Engineer: The target is a TetR family transcriptional regulator, with this sequence: MAARGKPRERRPGRPRAGERRLDREAILEAALRIVDDDGLEALSMRRLASALGVNPMSIYHHLPGKAAVLSGLVREVFAQVSVTVPTDDASWQDRLKHAARAYRGVLRTHRNLALQIVSDTAAVSDSLVVAGEPFYEALERAGLPPRSVVDGVNTLVDFIHGFMLGEASSTEETFDLGPDLLERVRQLPPGAAPALTRVTEALGEDGLRYEFDAGFESGLDIVVRGIEAGVVSNR

The starting minibinder is: MTKEEQITYDFVNFVFNFLEEADVDPDDEEAFAKMEKDLYKATLKFLKENGVKKGSKFWKELFKLKKELVSEWY

This is the structural model for those sequences.
């Protein structure tokens, strides 16, 4: 008579008719939807079990805890960067830019996950390291010494992350410094920021507005040219 | 599978089933505190019934795991 201690029967994880068997991929797909729709804070074993219609132990067996799920999500979404291989004759500059655009594309597609990556990079650093392989490959082709490769990758990644933060805080597709910046500059004490004043006055409201995509390409070009100058100097 | 690995597997199932059946709103502080007290008692019973010696290394590891599982559930 085992009436009180209900037997530990094997129940969950069995697919219903017409449903895919539970595996790591299915769990990560459901987790990504939860994160994309409601943010990382909404991710829990309770939500995953409910979304998948399975016993939570079935999930825990594949991915033991939120940290494992987060690491899996990062690896999965950034695998796209590793698969997008440029043409075999591309210059190292073109390879680097191609990888940077793919990396940014992942961040734009999955903004809630991207905000977590950027705000706590250490928490996902092991999962994110492989996403950087195309950057390392491109800079290795440039002939840079290993420390310069690392510095170049870090600089590029920091640029992409910083750009994403600025872009994510906007509800529009334009990078608009215009009226607010000009007004703030004009309210400064005389002589407080003479170079800033000259530049903003020369551009005016219209000149201080540009598209995020164009701004990203401009910044990317600046970073790549800076790395390129370092290659010439080290010859 | 070792005996400790089997007990750990059964323990994870036990904790998650308990939390699912309790179905407590974590923002209801009184209900949550009561649930945690009840889970503590149920955990002691589970470990005793499975021959896990109180105060042993494995016993302490399972109590640490219980705390983690509660956090992972919510």
């Amino acid at each position: 008579m085992a009436a009180r201690g209900k037997p530990r029967e094997r129940r969950p994880g069995r697919p219903r008719a017409g449903e895919r068997r539970l595996d790591r991929e299915a769990i990560l797909e459901a987790a990504l939807r939860i994160v994309d729709d409601d943010g990382l804070e909404a991710l829990s074993m309770r939500r995953l079990a409910s979304a998948l219609g399975v016993n939570p132990m079935s999930i825990y067996h594949h991915l033991p805890g939120k940290a494992a799920v987060l690491s899996g999500l990062v690896r999965e979404v950034f695998a796209q960067v590793s698969v997008t291989v440029p043409t075999d004759d591309a210059s190292w500059q073109d390879r680097l830019k191609h990888a940077a655009r793919a990396y940014r594309g992942v961040l734009r597609t999955h903004r809630n996950l991207a905000l977590q990556i950027v705000s706590d990079t250490a928490a996902v650093s092991d999962s994110l390291v492989v996403a950087g392989e195309p950057f390392y490959e491109a800079l290795e082709r440039a002939g840079l010494p290993p420390r310069s490769v690392v510095d170049g990758v870090n600089t590029l990644v920091d640029f992409i992350h910083g750009f994403m933060l600025g872009e994510a805080s906007s509800t529009e597709e334009t990078f608009d410094l215009g009226p607010d910046l000009l007004e703030r500059v004009r309210q400064l004490p005389p002589g407080a920021a003479p170079a800033l004043t000259r530049v903003t006055e020369a551009l005016g409201e219209d000149g201080l507005r540009y598209e995020f995509d164009a701004g990203f390409e401009s910044g990317l070009d600046i970073v790549v040219r800076g790395i390129e100058a370092g290659v010439v100097s080290n010859r | 599978m070792t005996k400790e690995e089997q007990i750990t597997y059964d323990f994870v199932n036990f904790v998650f089933n308990f939390l699912e059946e309790a179905d407590v709103d974590p923002d209801d502080e009184e209900a949550f505190a009561k649930m945690e007290k009840d889970l503590y008692k149920a955990t002691l019973k589970f470990l005793k019934e499975n021959g896990v010696k109180k105060g042993s290394k494995f016993w302490k590891e399972l109590f640490k795991l219980k705390k983690e599982l509660v956090s992972e559930w919510y």

Analyst: All structures and binding effects here are computed predictions, not measurements.

Engineer: Do the binder substitutions F16S and E72D together compromise recognition of the target?

Analyst: Yes, predicted recognition suffers. In the starting template, binder Phe16 rests against target Pro56 and Tyr60. Binder Glu72 lies against target Gly65 and Lys66 and hydrogen-bonds to the backbones of Met45 and Lys66. Serine removes a ring and aspartate shortens a side chain, but with no reliable pose, neither can be singled out.

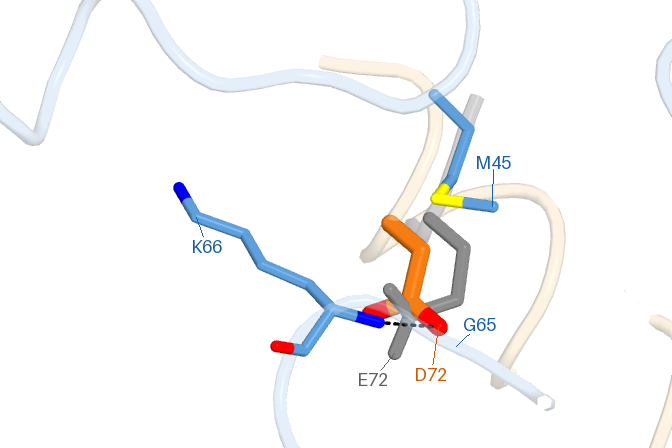
E72D near target Met45, Gly65 and Lys66, with the old side chain gray, the new one orange and target residues blue. Dashes in these pictures mark polar contacts in a single prediction; only those that persist from model to model count as bonds in the text.

Engineer: Does the W73V variant bind less or more avidly than the template?

Analyst: Far less avidly, the prediction says. Binder Trp73 packs against target Met45, Arg46 and Pro56 and shares a backbone hydrogen bond with Arg46. The valine design has no dependable pose, probably because a small branched side chain cannot cover the surface the indole does.

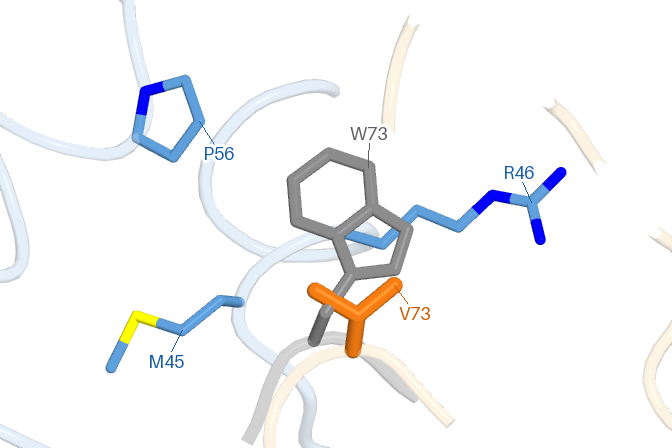
W73V laid onto the earlier design's pose, with target Met45, Arg46 and Pro56.

Engineer: Do F16L and E72Q make the binder stick better?

Analyst: No, predicted binding worsens. Leucine lacks the flat ring that met target Pro56 and Tyr60, and glutamine removes a negative charge beside target Lys66. Either could matter, and the pose is too uncertain to say. The template stays.

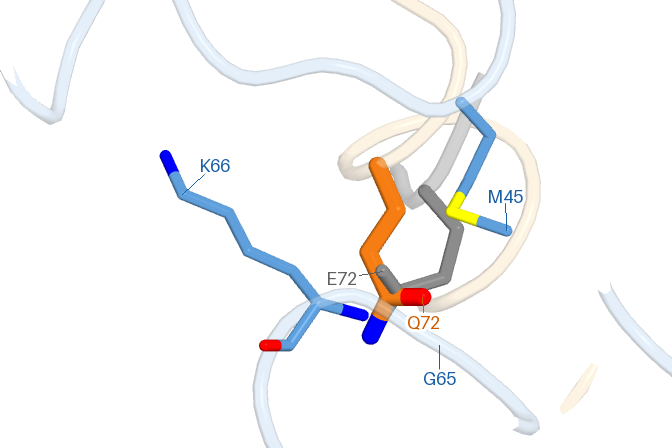
E72Q with target Met45, Gly65 and Lys66.

Engineer: Does Y74H cost us anything?

Analyst: No, predicted binding holds. The binder's terminal Tyr74 only grazes target Ser44, Arg46 and Lys66, and histidine grazes just Ser44, so there seems little to lose. Without a gain, the substitution is not kept.

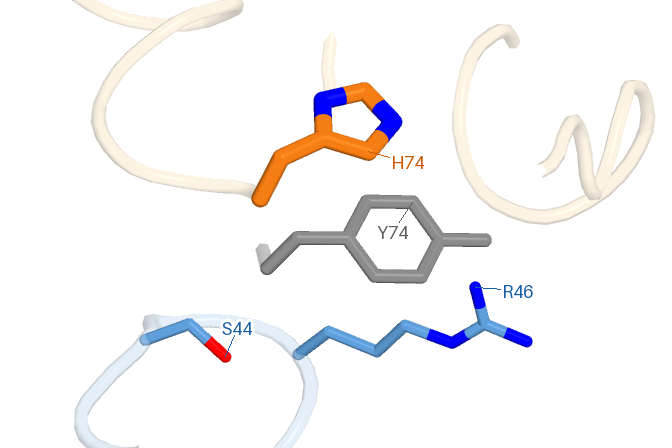
Y74H with target Ser44 and Arg46.

Engineer: How does binding shift, if at all, with Y9G and F16R?

Analyst: Predicted binding hardly shifts, although the pose does. Glycine gives up binder Tyr9's packing on target Met57. Arg16 lies against target Met57 and Tyr60 and hydrogen-bonds to the Pro64 backbone. Binder Val12 and Leu69 lose their packing, while Glu72 gains packing on target Met45 and a hydrogen bond to Tyr60, and Trp73 reaches Met57. Gains and losses may cancel, and the template stands.

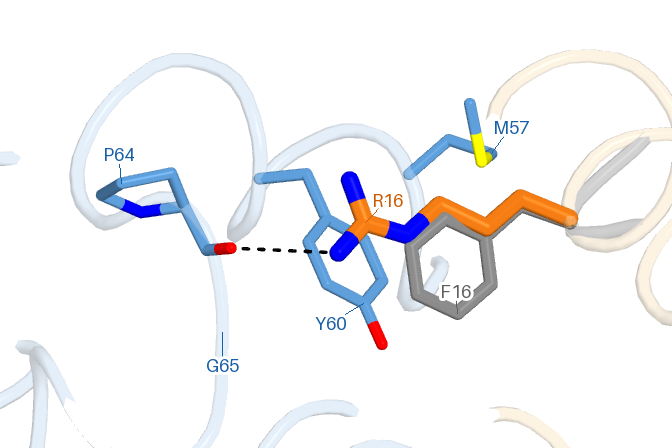
F16R with target Met57, Tyr60, Pro64 and Gly65, the old binder laid onto the new pose.

Engineer: What do F16K and D23Q do to the strength of the complex?

Analyst: They weaken it greatly in the prediction, leaving no trustworthy pose. Lysine puts a flexible, charged chain where a ring met target Pro56 and Tyr60. Glutamine neutralizes binder Asp23, a loop residue that brushed target Arg46. Lost packing or lost charge attraction could be responsible.

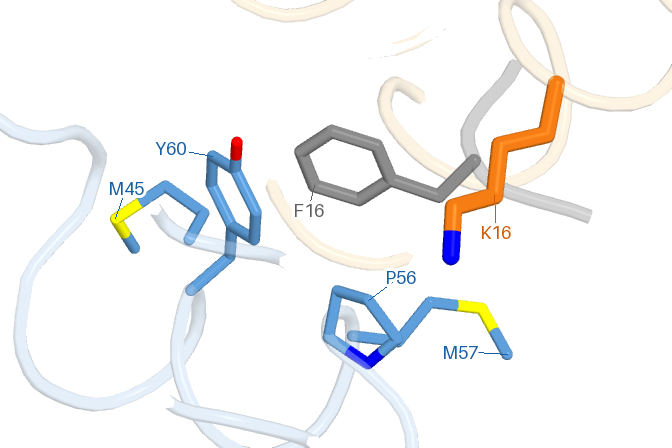
F16K with target Met45, Pro56, Met57 and Tyr60.

Engineer: Do D10W and D23F compromise recognition?

Analyst: Yes, predicted recognition falls sharply, again without a reliable pose. Binder Asp10 had no stable target contact and Asp23 only skimmed target Arg46, so contacts explain little. Trading acids for bulky rings may suit this positively charged part of the target poorly.

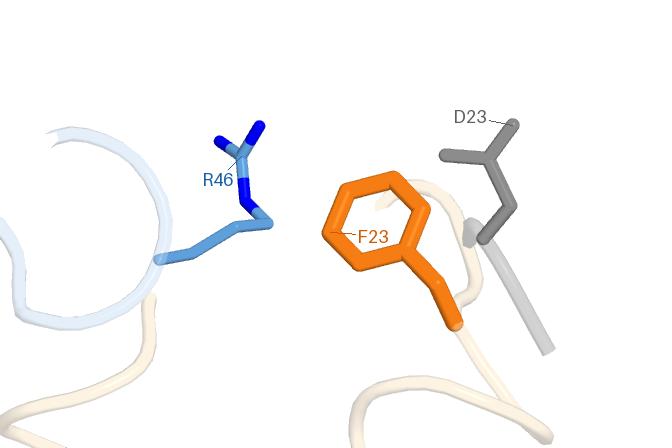
D23F with target Arg46.

Engineer: Does the design with N13Y and V24Q bind less or more avidly?

Analyst: Less avidly, as modelled. Binder Asn13 packed on target Met57, whereas the larger tyrosine meets Asn55 instead. Gln24 loses valine's light touch on target Arg46. The ring may fit poorly beside Met57, though the effects are not separated. We still have the starting template.

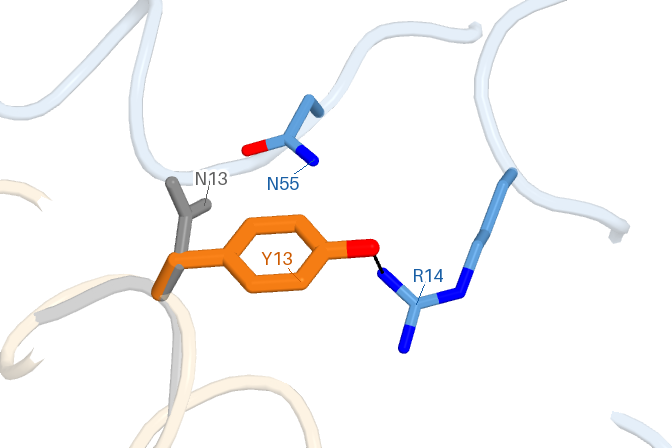
N13Y with target Arg14 and Asn55, the old binder laid onto the new pose.

Engineer: Do E4K and L65K make the binder stick better?

Analyst: Yes, predicted binding improves. Binder Leu65, in the third helix, hardly reached target Tyr60, but the longer, polar lysine hydrogen-bonds to it. Position 4 has no steady target contact as either residue. The new bond is the likelier explanation, though the charge reversal could contribute. Both substitutions enter the template.

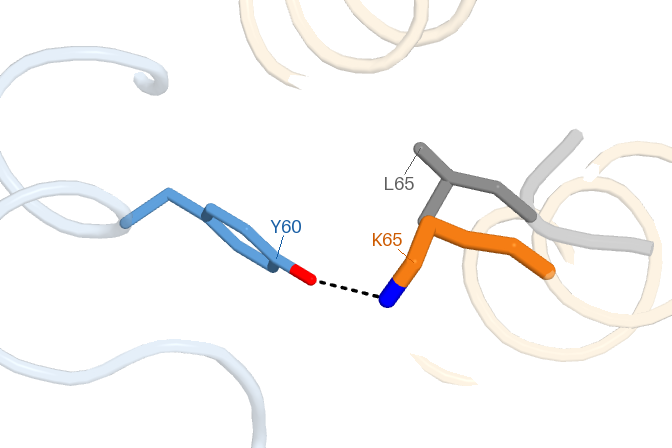
L65K with target Tyr60.

Engineer: Do N13G and F16Y cost us anything?

Analyst: No, they gain predicted binding. In the current template, binder Phe16 packs on target Met45, Pro56 and Tyr60; tyrosine keeps an aromatic ring there, against Pro56, Met57 and Tyr60. Gly13 retains only a faint touch on Met57. Binder Tyr74 gains packing on target Arg46, while Leu69 leaves Tyr60. Removing the side chain at 13 may let the first helix settle differently, but credit belongs to the pair, which is carried forward.

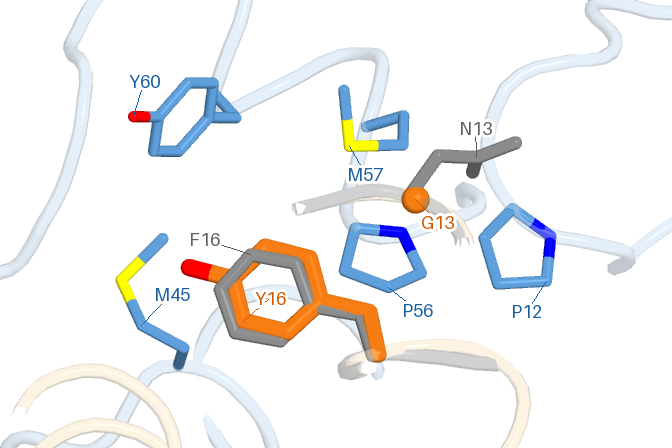
F16Y and N13G with target Pro12, Met45, Pro56, Met57 and Tyr60, the old binder laid onto the new pose.

Engineer: How does binding shift with E72D alone?

Analyst: It shifts upward in the prediction, and this design becomes the template. Asp72 keeps glutamate's packing on target Gly65 and Lys66 and its hydrogen bonds to the Met45 and Lys66 backbones. Binder Tyr16 gains packing on Met45, while Tyr74 no longer packs on Arg46. A shorter acid may hold the same arrangement with less flexibility. That casts suspicion on F16S in the first design, although the template differed then.

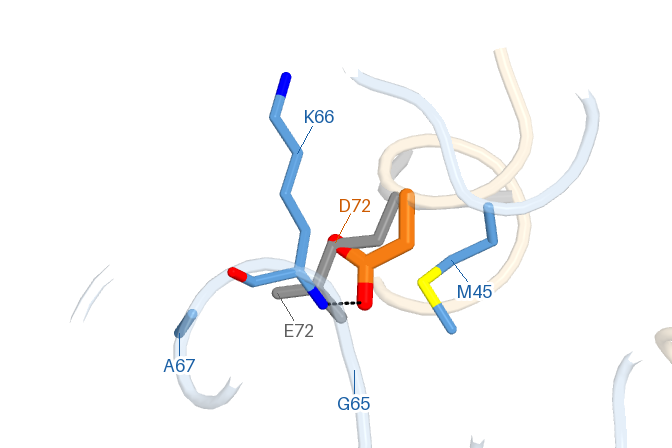
E72D with target Met45, Gly65, Lys66 and Ala67.

Engineer: What does V12A do to the strength of the complex?

Analyst: Nothing notable is predicted. Alanine still packs on target Met57 and Tyr60, as valine did, and binder Tyr9 now reaches Tyr60, perhaps making up for the lost bulk. The template keeps valine.

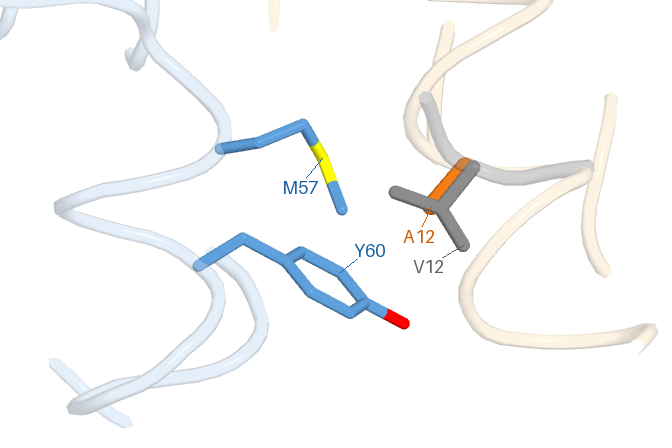
V12A with target Met57 and Tyr60.

Engineer: Does W59Q compromise recognition?

Analyst: No, predicted recognition is unaffected. Neither tryptophan nor glutamine at this position in the binder's third helix steadily contacts the target, which probably explains why Trp59 is replaceable here while Trp73 was not.

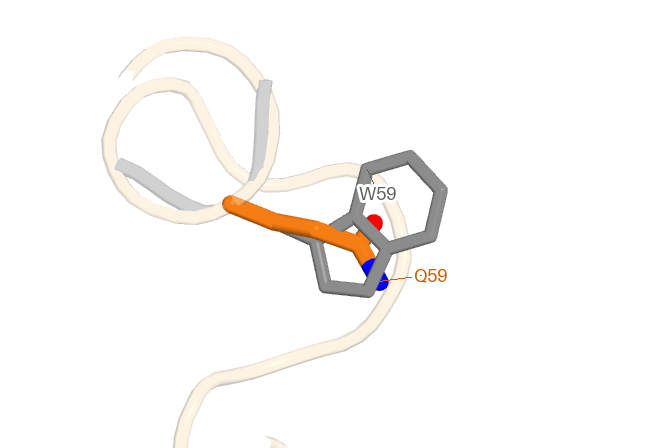
W59Q, with no target residue close enough to be drawn.

Engineer: Does the design with V12A and T43S bind less or more avidly?

Analyst: About equally avidly, by prediction. Ala12 again preserves the packing on target Met57 and Tyr60, with binder Tyr9 joining at Tyr60. Serine removes a methyl group in the binder's second helix, where neither residue engages the target.

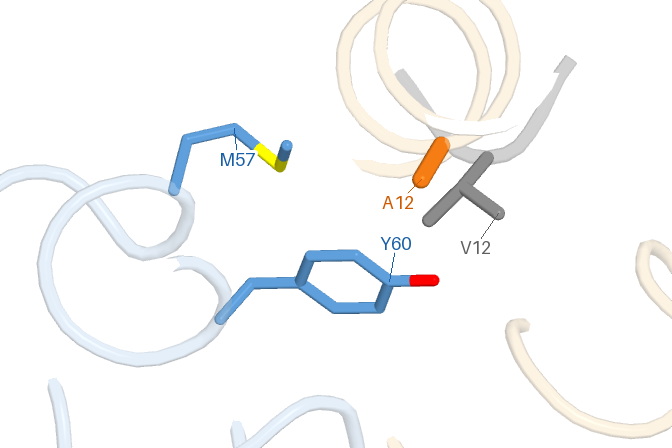
V12A with target Met57 and Tyr60.

Engineer: Do V12A and F63L make the binder stick better?

Analyst: No, predicted binding stays roughly where it was. Ala12 keeps valine's partners, and binder position 63 makes no lasting target contact either way. Binder Tyr9 adds packing on target Tyr60 and His61, so extra contacts need not mean a stronger predicted complex.

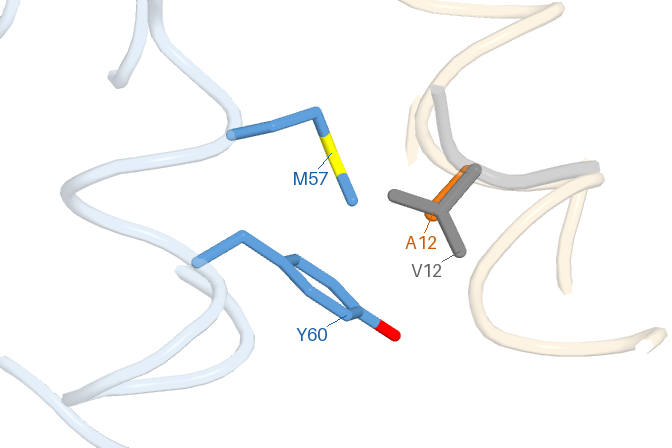
V12A with target Met57 and Tyr60.

Engineer: Does M1K cost us anything?

Analyst: No, binding is expected to hold. The binder's first residue has no steady target contact as methionine or lysine. A hydrogen bond appears between the binder's Val24 backbone and target Arg46, without evident benefit.

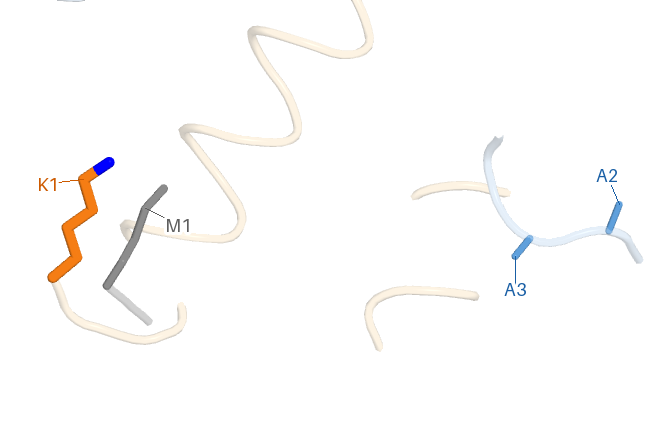
M1K with target Ala2 and Ala3.

Engineer: How does binding shift with K3E and W59Q?

Analyst: It doesn't shift appreciably in the prediction. Neither binder position engages the target before or after, which may be why a charge reversal and a lost ring are both tolerated.

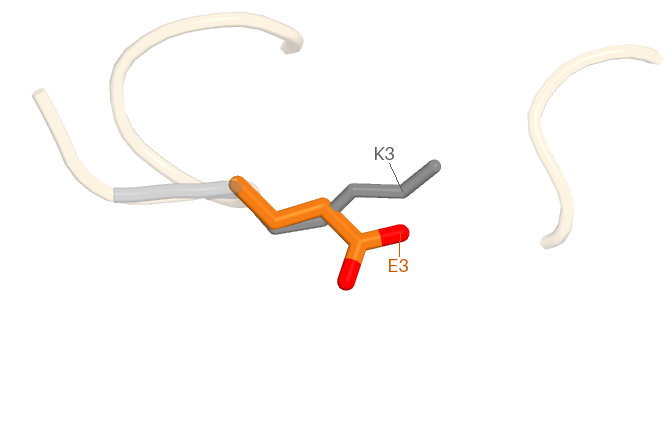
K3E, the old binder laid onto the new pose, with no target residue close enough to be drawn.

Engineer: What do V12A and E30K do to the strength of the complex?

Analyst: Nothing notable, as computed. Ala12 still meets target Met57 and Tyr60, and binder Tyr9 again picks up Tyr60. The charge reversal at binder position 30, in the second helix, neither makes nor breaks a steady target contact. The template is unchanged.

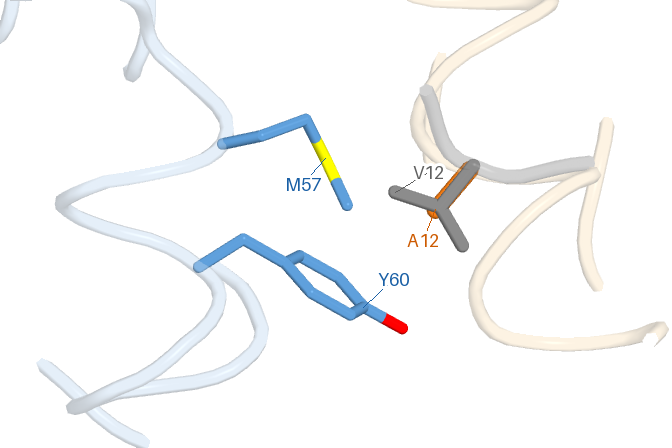
V12A with target Met57 and Tyr60.

Engineer: Which design is best overall?

Analyst: The one carrying E4K, N13G, F16Y, L65K and E72D, with a confidently modelled interface and far better predicted binding than the start: MTKKEQITYDFVGFVYNFLEEADVDPDDEEAFAKMEKDLYKATLKFLKENGVKKGSKFWKELFKKKKELVSDWY

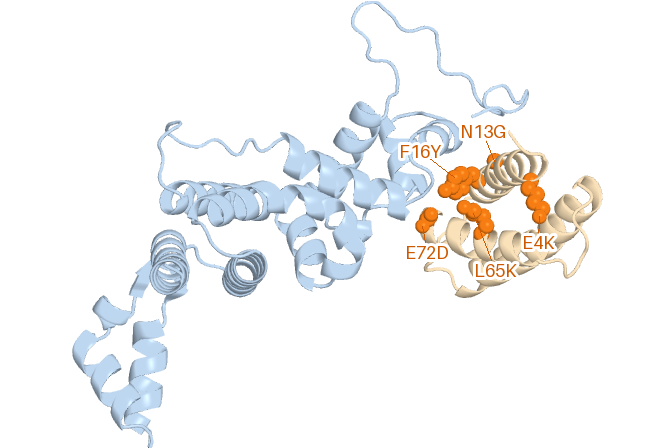
The final complex, target pale blue and binder pale orange, with side chains that differ from the start as orange spheres.

Engineer: What does this target want from a binder?

Analyst: The predictions favor covering its helical patch of Met45, Pro56, Met57 and Tyr60 with aromatic side chains. Binder Trp73 has the clearest support, packing on target Met45, Arg46 and Pro56 while its backbone hydrogen-bonds to Ser44 and Arg46. Binder Tyr16, favored together with Gly13, spans Met45, Pro56 and Tyr60. Binder Tyr9 rests on Met57, and position 12 takes either valine or alanine against Met57 and Tyr60.

Around that packing, they favor a short acid at binder position 72, bonded to the target's Met45 and Lys66 backbones, and lysine at binder position 65, introduced with Lys4, hydrogen-bonding to target Tyr60.

Above all, they argue against shrinking Trp73 to valine. On paired evidence only, they also discourage serine, leucine or lysine at 16, tyrosine at 13, and replacing Asp23 near target Arg46. Arginine at 16 breaks even alongside Gly9, in a different pose. The substitutions tried at binder positions 1, 3, 30, 43, 59, 63 and 74 offer no notable predicted gain.